A binder to this site on a bacterial DUF190 domain-containing protein faces a mixed, largely helical surface. Nonpolar side chains lie among acidic and basic ones, and covering them means stripping water from nearby charges, a cost that must be repaid with polar partners.

The binder here is an antibody Fv, with residues numbered sequentially along each chain. All complexes are modelled, and the binding outcomes drawn from them are predictions rather than measurements.

Target: MAIKATFFLPQRDNDGRDLTSEINAVQEECFVAFGGWTLMGYFKGVWRMESGVRQTDVSAVYMVILEEVDLPLLEAILKRFKAKTTQEAIFLEVVQNVDIRFL

Starting design: VH: EVQLVESGGGLVQPGGSLRLSCAASGFTFGDLYAHWVRQAPGKGLEWIGEIVLKTGTINVHEKFKDRFTISVDKAKNSAYLQMNSLRAEDTAVYYCTREFIDRRSGIWPVVWGQGTLVTVSS VL: DIQLTQSPSSLSASVGDRVTITCRASESGSENKSYEVQWYQQKPGKAPKLLIYADDKLASGVPSRFSGSGSGTDFTLTISSLQPEDFATYYCQQLSRTYTFGQGTKLEIK

Computed backbone of the complex, before any changes:
Amino acid sequence: MAIKATFFLPQRDNDGRDLTSEINAVQEECFVAFGGWTLMGYFKGVWRMESGVRQTDVSAVYMVILEEVDLPLLEAILKRFKAKTTQEAIFLEVVQNVDIRFL
Amino acid sequence: EVQLVESGGGLVQPGGSLRLSCAASGFTFGDLYAHWVRQAPGKGLEWIGEIVLKTGTINVHEKFKDRFTISVDKAKNSAYLQMNSLRAEDTAVYYCTREFIDRRSGIWPVVWGQGTLVTVSS
Amino acid sequence: DIQLTQSPSSLSASVGDRVTITCRASESGSENKSYEVQWYQQKPGKAPKLLIYADDKLASGVPSRFSGSGSGTDFTLTISSLQPEDFATYYCQQLSRTYTFGQGTKLEIK
């Protein structure tokens, strides 16, 4: 069963540190795990952190196609990014039961 | 099956240097990270550092940063730990590990070698 | 420095018991942190074996009596029905900018 997943990776952490190395790791992990990834664009977002502080950042928006059985692996990839970058949360959207075809 | 074999351990005098090797064998897709971990006799596990296999980026714990260096040789599928200015407290079994994604099973295993003993003694 | 504290340091239990080992991460001078934890089993003379990754995901070939839980700074390894082959030392490991291990928990079977 195919899954379409979309996730946001901020370009900087809350202290302004560049996260390019950590994002490159997610790209490689997704390539190895799912055969690829699509960078859909860069969006500005604003979040209220659990501390109440307003966070504004530019996020890279990624899409990956995976099988339902591989969803725990995608979650593990994003948990590693979250832990290495001290993010409070990582946005993940999952669309299940999609008919995806490669012509 | 992926296997890791450490080598290069042995007896060395304080102040000496030693280069450990970790050869990987078996077919691996998705090699991500290599790590070095040590365990002094009767003691717990201690993480030394990592190298990101794709980029060669190294992250060594501050405790070791001035004395230990990690490298890889992709052609030989091997990782290395260069240890300098060795002390008695560096006596331990040294393990290498690899994190990879196993595409067939869809999991993120960590493979360990069996370890190589380094003894630092006069 | 990140400190990982395991509790208990050792325990003795009977076959069939439910066993719980905890792991707490702390880092002085840091803002709130969220850690990723792995759990390892090590038997005498052997390399460690991964049990749990990404906090709560069971590694390949690991019996379902093992489970991980927790988030943030507090994590738990549970063995739901202890078996004789579960005699070992158990380590947690946090994964962030460093990959610190806890001090270990020795589990003895009565």

## Variant 1: Two small residues

Heavy-chain Gly30 to Glu is paired with light-chain Ser96 to Thr. The glycine grazes target Val32, and the serine grazes target Ala83 and Lys84. The pair greatly underperforms the starting design in silico. No reliable complex emerges, and neither replacement can be blamed separately.

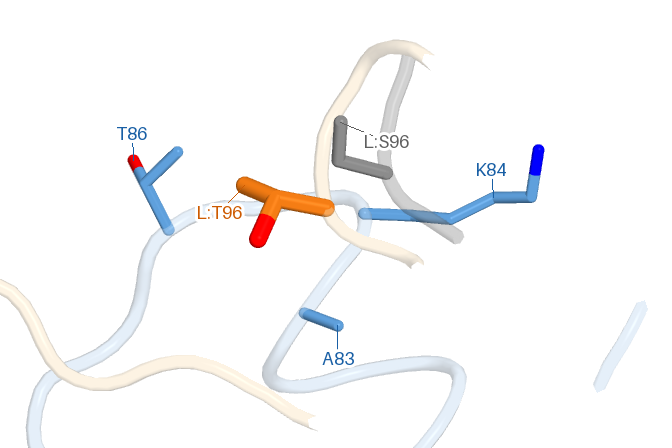
Light-chain Ser96 to Thr, with the old side chain gray, the new one orange, and target Ala83, Lys84 and Thr86 blue. Throughout, dashed lines are the polar contacts of just the one model drawn; the text goes by what most predictions agree on, which may be fewer bonds.

## Variant 2: Heavy-chain Ile101

Heavy-chain Ile101 to Thr alters a CDR-H3 residue that rests against target Glu29, Val32, Ala33 and Leu73. The replacement is predicted to weaken binding severely relative to the starting design, leaving no dependable binding geometry. Threonine is smaller and carries a hydroxyl, so it probably fills this mostly nonpolar patch poorly.

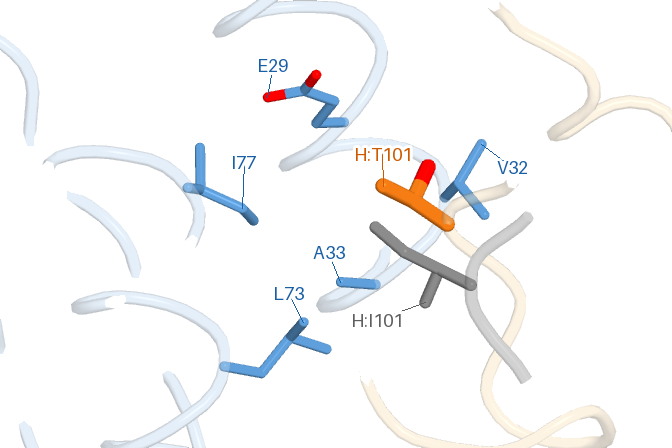
Heavy-chain Ile101 to Thr, with target Glu29, Val32, Ala33, Leu73 and Ile77.

## Variant 3: Light-chain Glu36

Light-chain Glu36 to Asp shortens a CDR-L1 side chain that lies against target Arg80 and forms a salt bridge with it. The variant outperforms the starting design in silico and becomes the running best, so Asp36 is carried forward. Aspartate keeps both interactions, and light-chain Asp55 now also presses against target Lys79. The shorter acid may let the light chain settle more snugly on the helix.

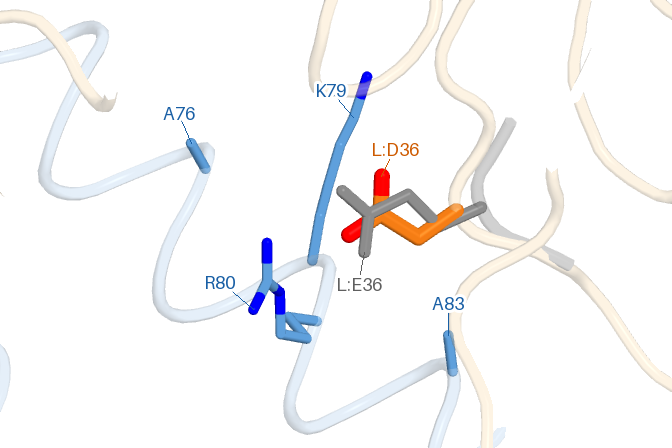
Light-chain Glu36 to Asp, with target Ala76, Lys79, Arg80 and Ala83.

## Variant 4: Both CDR3 loops

Heavy-chain Glu99 to Arg accompanies light-chain Ser96 to Trp. In the running best, the glutamate forms a salt bridge with target Arg80, and the serine makes a backbone hydrogen bond to target Lys84. The combination is predicted to be strongly deleterious, and the Fv cannot be placed with confidence. Charge repulsion, the bulk of tryptophan or both could be responsible.

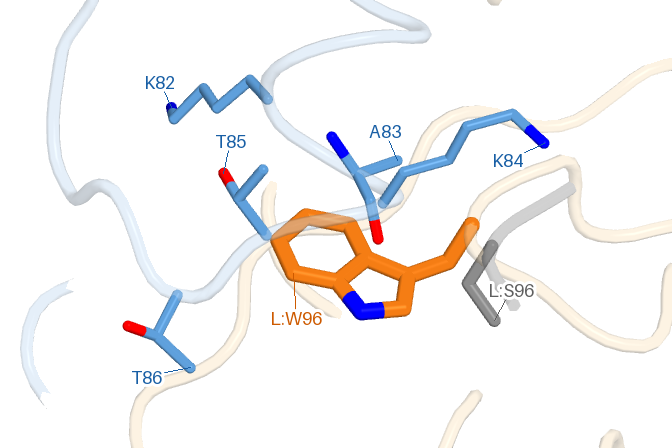
Light-chain Ser96 to Trp, overlaid on the earlier design's pose, with target Lys82 through Thr86.

## Variant 5: Heavy-chain Gly106

Heavy-chain Gly106 to Ser adds a small polar side chain where CDR-H3 only brushes target Asp70 and Leu73. The change is predicted to be neutral and is not kept. Serine hydrogen-bonds to target Asp70 and the backbone of target Val69, but these bonds may only repay the cost of displacing water.

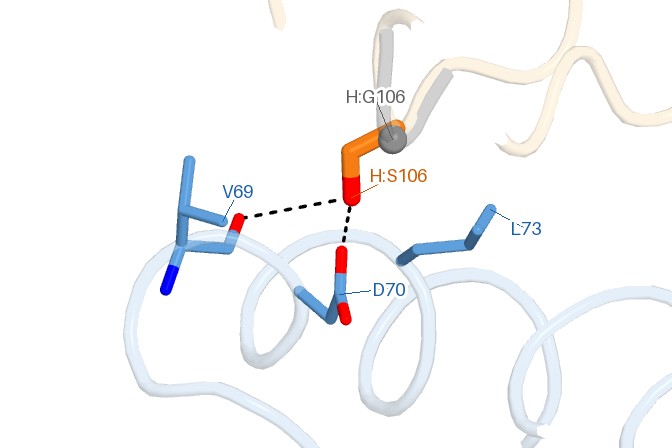
Heavy-chain Gly106 to Ser, with target Val69, Asp70 and Leu73.

## Variant 6: Serine with lysine

Heavy-chain Gly106 to Ser is now joined by light-chain Arg97 to Lys. The glycine skims target Asp70 and Leu73, while the CDR-L3 arginine sits near the like charge of target Arg17. Predicted binding is about the same, and the running best stands.

Serine contacts and hydrogen-bonds to target Asp70, and lysine stays near target Arg17. Elsewhere, light-chain Asp56 gains a salt bridge to target Lys79, while heavy-chain Arg103 loses a hydrogen bond to the backbone of target Ala33. Lysine appears to be an adequate substitute for arginine.

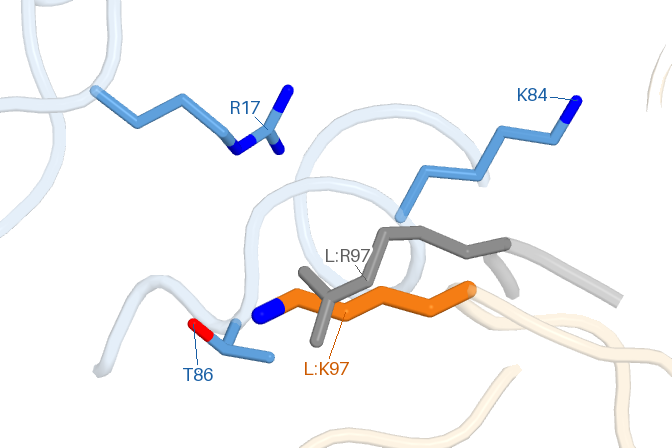
Light-chain Arg97 to Lys, with target Arg17, Lys84 and Thr86.

## Variant 7: Light-chain Arg97

Light-chain Arg97 to Met removes the positive charge next to target Arg17. This is expected to hurt binding relative to the running best. Methionine makes only glancing contact with target Lys84. Since lysine is tolerated, a basic residue may contribute something that outweighs the local repulsion, although the contacts do not show what.

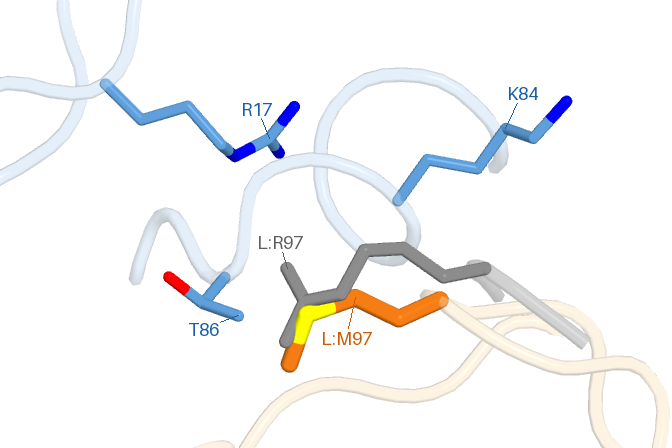
Light-chain Arg97 to Met, with target Arg17, Lys84 and Thr86.

## Variant 8: Heavy-chain Asp31

Heavy-chain Asp31 to Ser changes a CDR-H1 residue with no persistent target contact. In silico, the variant underperforms the running best by a wide margin.

Serine likewise finds no stable partner, but other contacts shift. Heavy-chain Arg103 and light-chain Arg97 gain salt bridges to target Asp70 and Asp13, respectively. Target Lys79 gains contact with light-chain Asp36, loses its backbone hydrogen bond with light-chain Ala54, and is no longer near light-chain Lys57. These mixed changes do not explain the result.

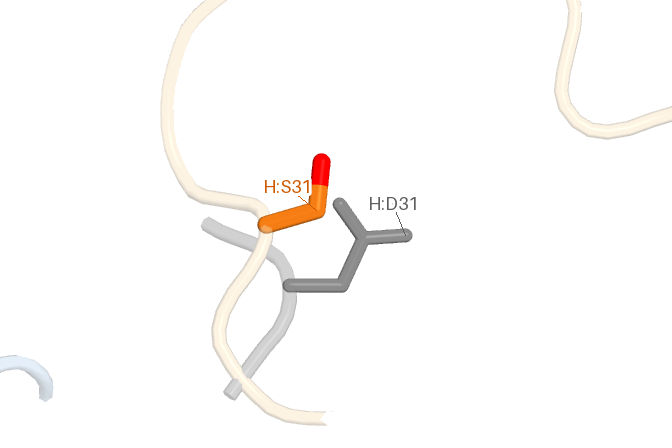
Heavy-chain Asp31 to Ser, with no target residue close enough to draw.

## Variant 9: Two nonpolar side chains

Heavy-chain Gly106 to Met is combined with light-chain Lys33 to Ile. The glycine lightly touches target Asp70 and Leu73, and the CDR-L1 lysine has no consistent target partner. Together they are predicted to weaken binding sharply, and no trustworthy complex results. Crowding by methionine is plausible, but its effect cannot be separated from the loss of lysine.

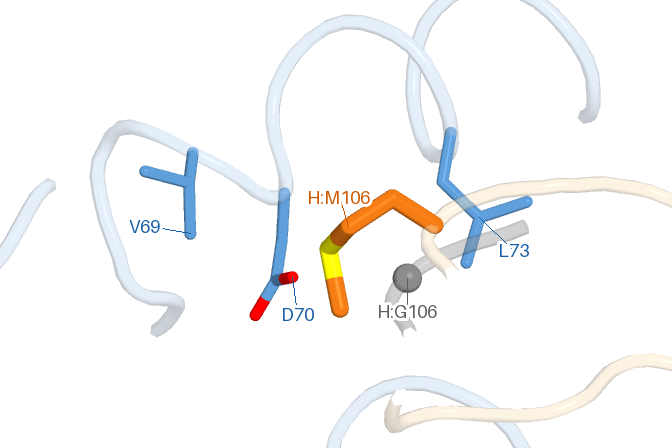
Heavy-chain Gly106 to Met, with target Val69, Asp70 and Leu73.

## Variant 10: Phenylalanine in CDR-H3

Heavy-chain Gly106 to Phe, made alone, puts a ring where glycine just reaches target Asp70 and Leu73. It is predicted to be highly deleterious. The ring lies against target Val69 and Asp70, but light-chain Asp36 loses its packing against target Arg80, and light-chain Lys57 no longer sits near target Lys79. Bulk here may shift the Fv enough to disturb contacts elsewhere.

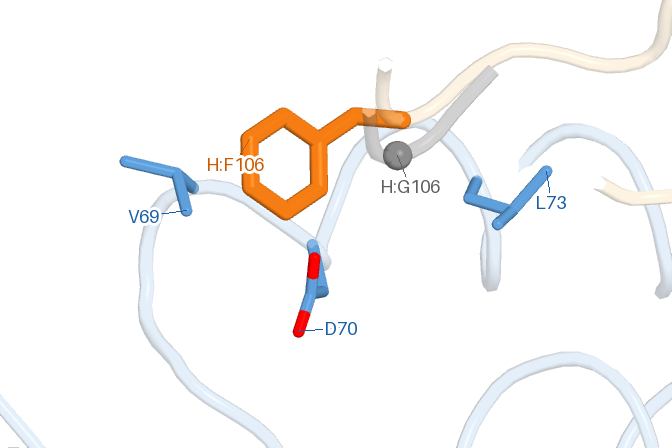
Heavy-chain Gly106 to Phe, with target Val69, Asp70 and Leu73.

## Variant 11: Heavy-chain Phe29

Heavy-chain Phe29 to Val shrinks a CDR-H1 residue that leans on target Phe31 and Val32. The variant underperforms the running best in silico. Valine makes no lasting target contact. The lost packing may matter, but so may the effect of a β-branched side chain on the loop's shape.

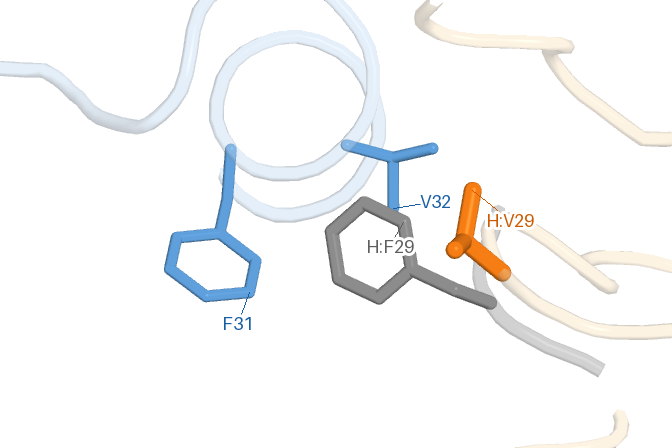
Heavy-chain Phe29 to Val, with target Phe31 and Val32.

## Variant 12: Heavy-chain Glu99

Heavy-chain Glu99 to Arg, this time alone, reverses the charge that pairs with target Arg80. It is expected to hurt binding badly, and no credible arrangement of the complex is found. Trading a salt bridge for repulsion is the likely cause. This replacement could account for variant 4 by itself, leaving the effect of that variant's tryptophan unknown.

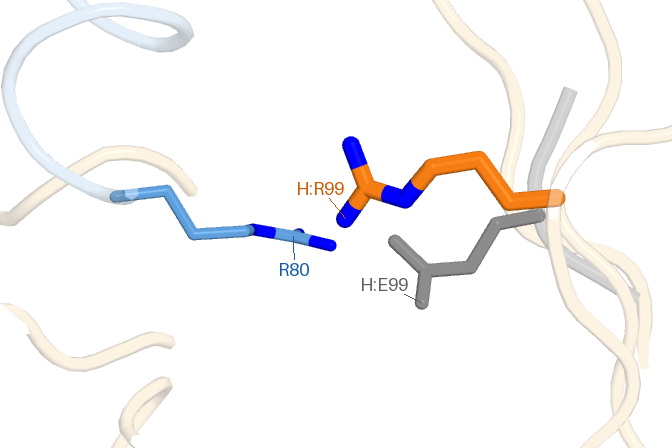
Heavy-chain Glu99 to Arg, overlaid on the earlier design's pose, with target Arg80.

## Variant 13: Tyrosine in CDR-H3

Heavy-chain Gly106 to Tyr brings both a ring and a hydroxyl to the position bordering target Asp70 and Leu73. The variant falls far below the running best in silico, with no reliable placement on the target. Serine's hydroxyl is tolerated here and phenylalanine is not, so size is the probable obstacle.

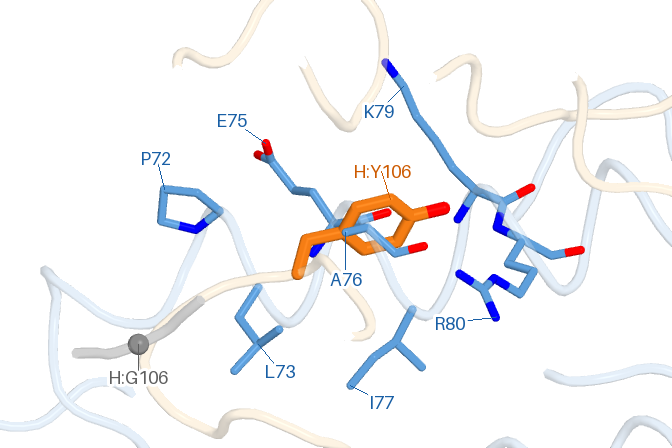
Heavy-chain Gly106 to Tyr, overlaid on the earlier design's pose, with target residues including Pro72, Leu73, Ala76 and Arg80.

## Variant 14: Tyrosine in CDR-L3

Light-chain Arg97 to Tyr exchanges the cation near target Arg17 for an uncharged aromatic. Binding is predicted to weaken greatly. Tyrosine has no sustained target contact, and light-chain Asp55 loses its packing against target Lys79. Taken with lysine and methionine, this suggests a preference for a flexible, positively charged side chain.

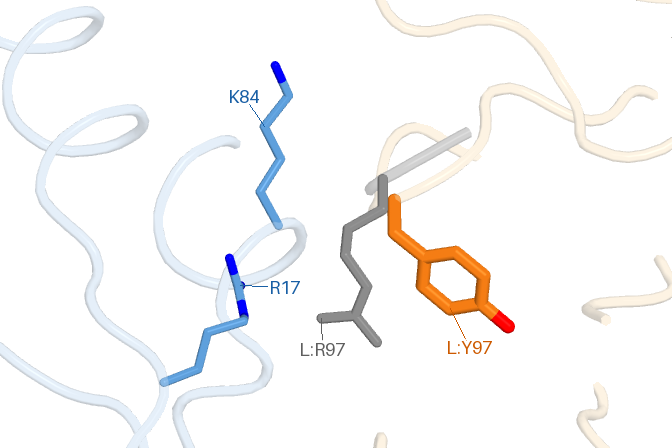
Light-chain Arg97 to Tyr, with target Arg17 and Lys84.

## Variant 15: Aspartate with serine

Heavy-chain Phe29 to Asp is paired with heavy-chain Gly106 to Ser. The phenylalanine rests on target Phe31 and Val32, and the glycine grazes target Asp70 and Leu73. The pair is predicted to be beneficial, and both replacements enter the running best.

Aspartate only brushes target Val32, while serine sits against target Asp70 and hydrogen-bonds to it and to the backbone of target Val69. Serine alone is neutral, which suggests that aspartate contributes, either independently or together with serine. The ring is evidently dispensable in this setting, but the contacts do not explain why aspartate would suit the position better than valine.

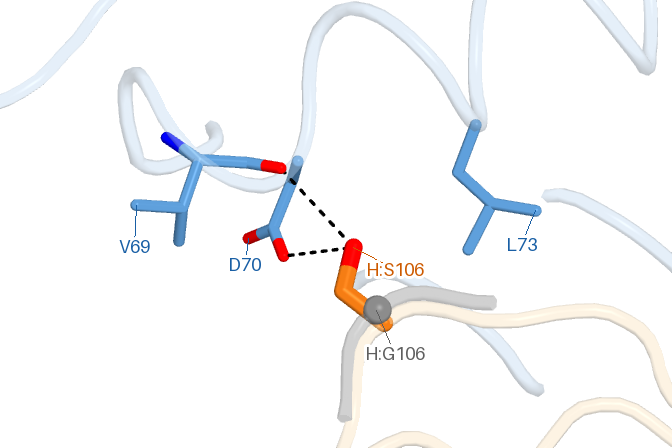
Heavy-chain Gly106 to Ser, with target Val69, Asp70 and Leu73.

## The resulting design

Variant 15 is the overall best and far outperforms the starting design in silico. It carries light-chain Glu36 to Asp, heavy-chain Phe29 to Asp and heavy-chain Gly106 to Ser.

Final design: VH: EVQLVESGGGLVQPGGSLRLSCAASGFTDGDLYAHWVRQAPGKGLEWIGEIVLKTGTINVHEKFKDRFTISVDKAKNSAYLQMNSLRAEDTAVYYCTREFIDRRSSIWPVVWGQGTLVTVSS VL: DIQLTQSPSSLSASVGDRVTITCRASESGSENKSYDVQWYQQKPGKAPKLLIYADDKLASGVPSRFSGSGSGTDFTLTISSLQPEDFATYYCQQLSRTYTFGQGTKLEIK

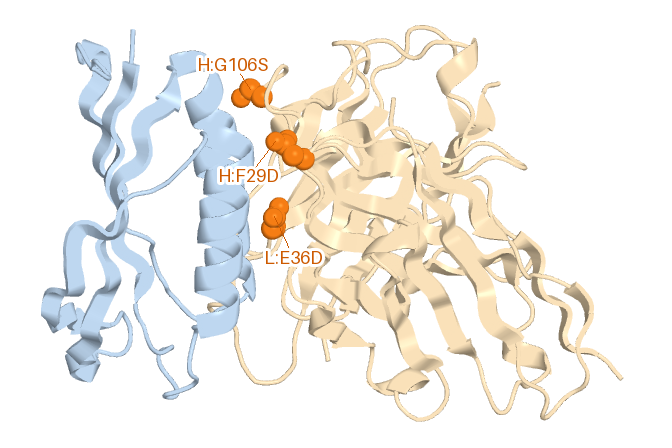
The final complex, with the target pale blue, the binder pale orange and side chains that differ from the start as orange spheres.

## What the target asks of a binder

The predictions favor a nonpolar centre flanked by matched charges. Heavy-chain Ile101 and Trp108 together cover target Val32, Ala33, Leu73, Ala76 and Ile77. Acids at heavy-chain 99 and light-chain 36 engage target Arg80, with the shorter aspartate preferred at the latter. Light-chain Asp55 pairs with target Lys79 and heavy-chain Lys54 with target Glu28, although these binder residues, like Trp108, are untested by replacement.

Around that centre, the predictions favor glycine or serine at heavy-chain 106, a basic residue at light-chain 97, and aspartate at heavy-chain 29 when heavy-chain Ser106 accompanies it. On the heavy chain they disfavor a smaller polar residue at 101, a positive charge at 99, bulk at 106, valine at 29 and serine in place of Asp31, even though that aspartate has no regular partner on the target.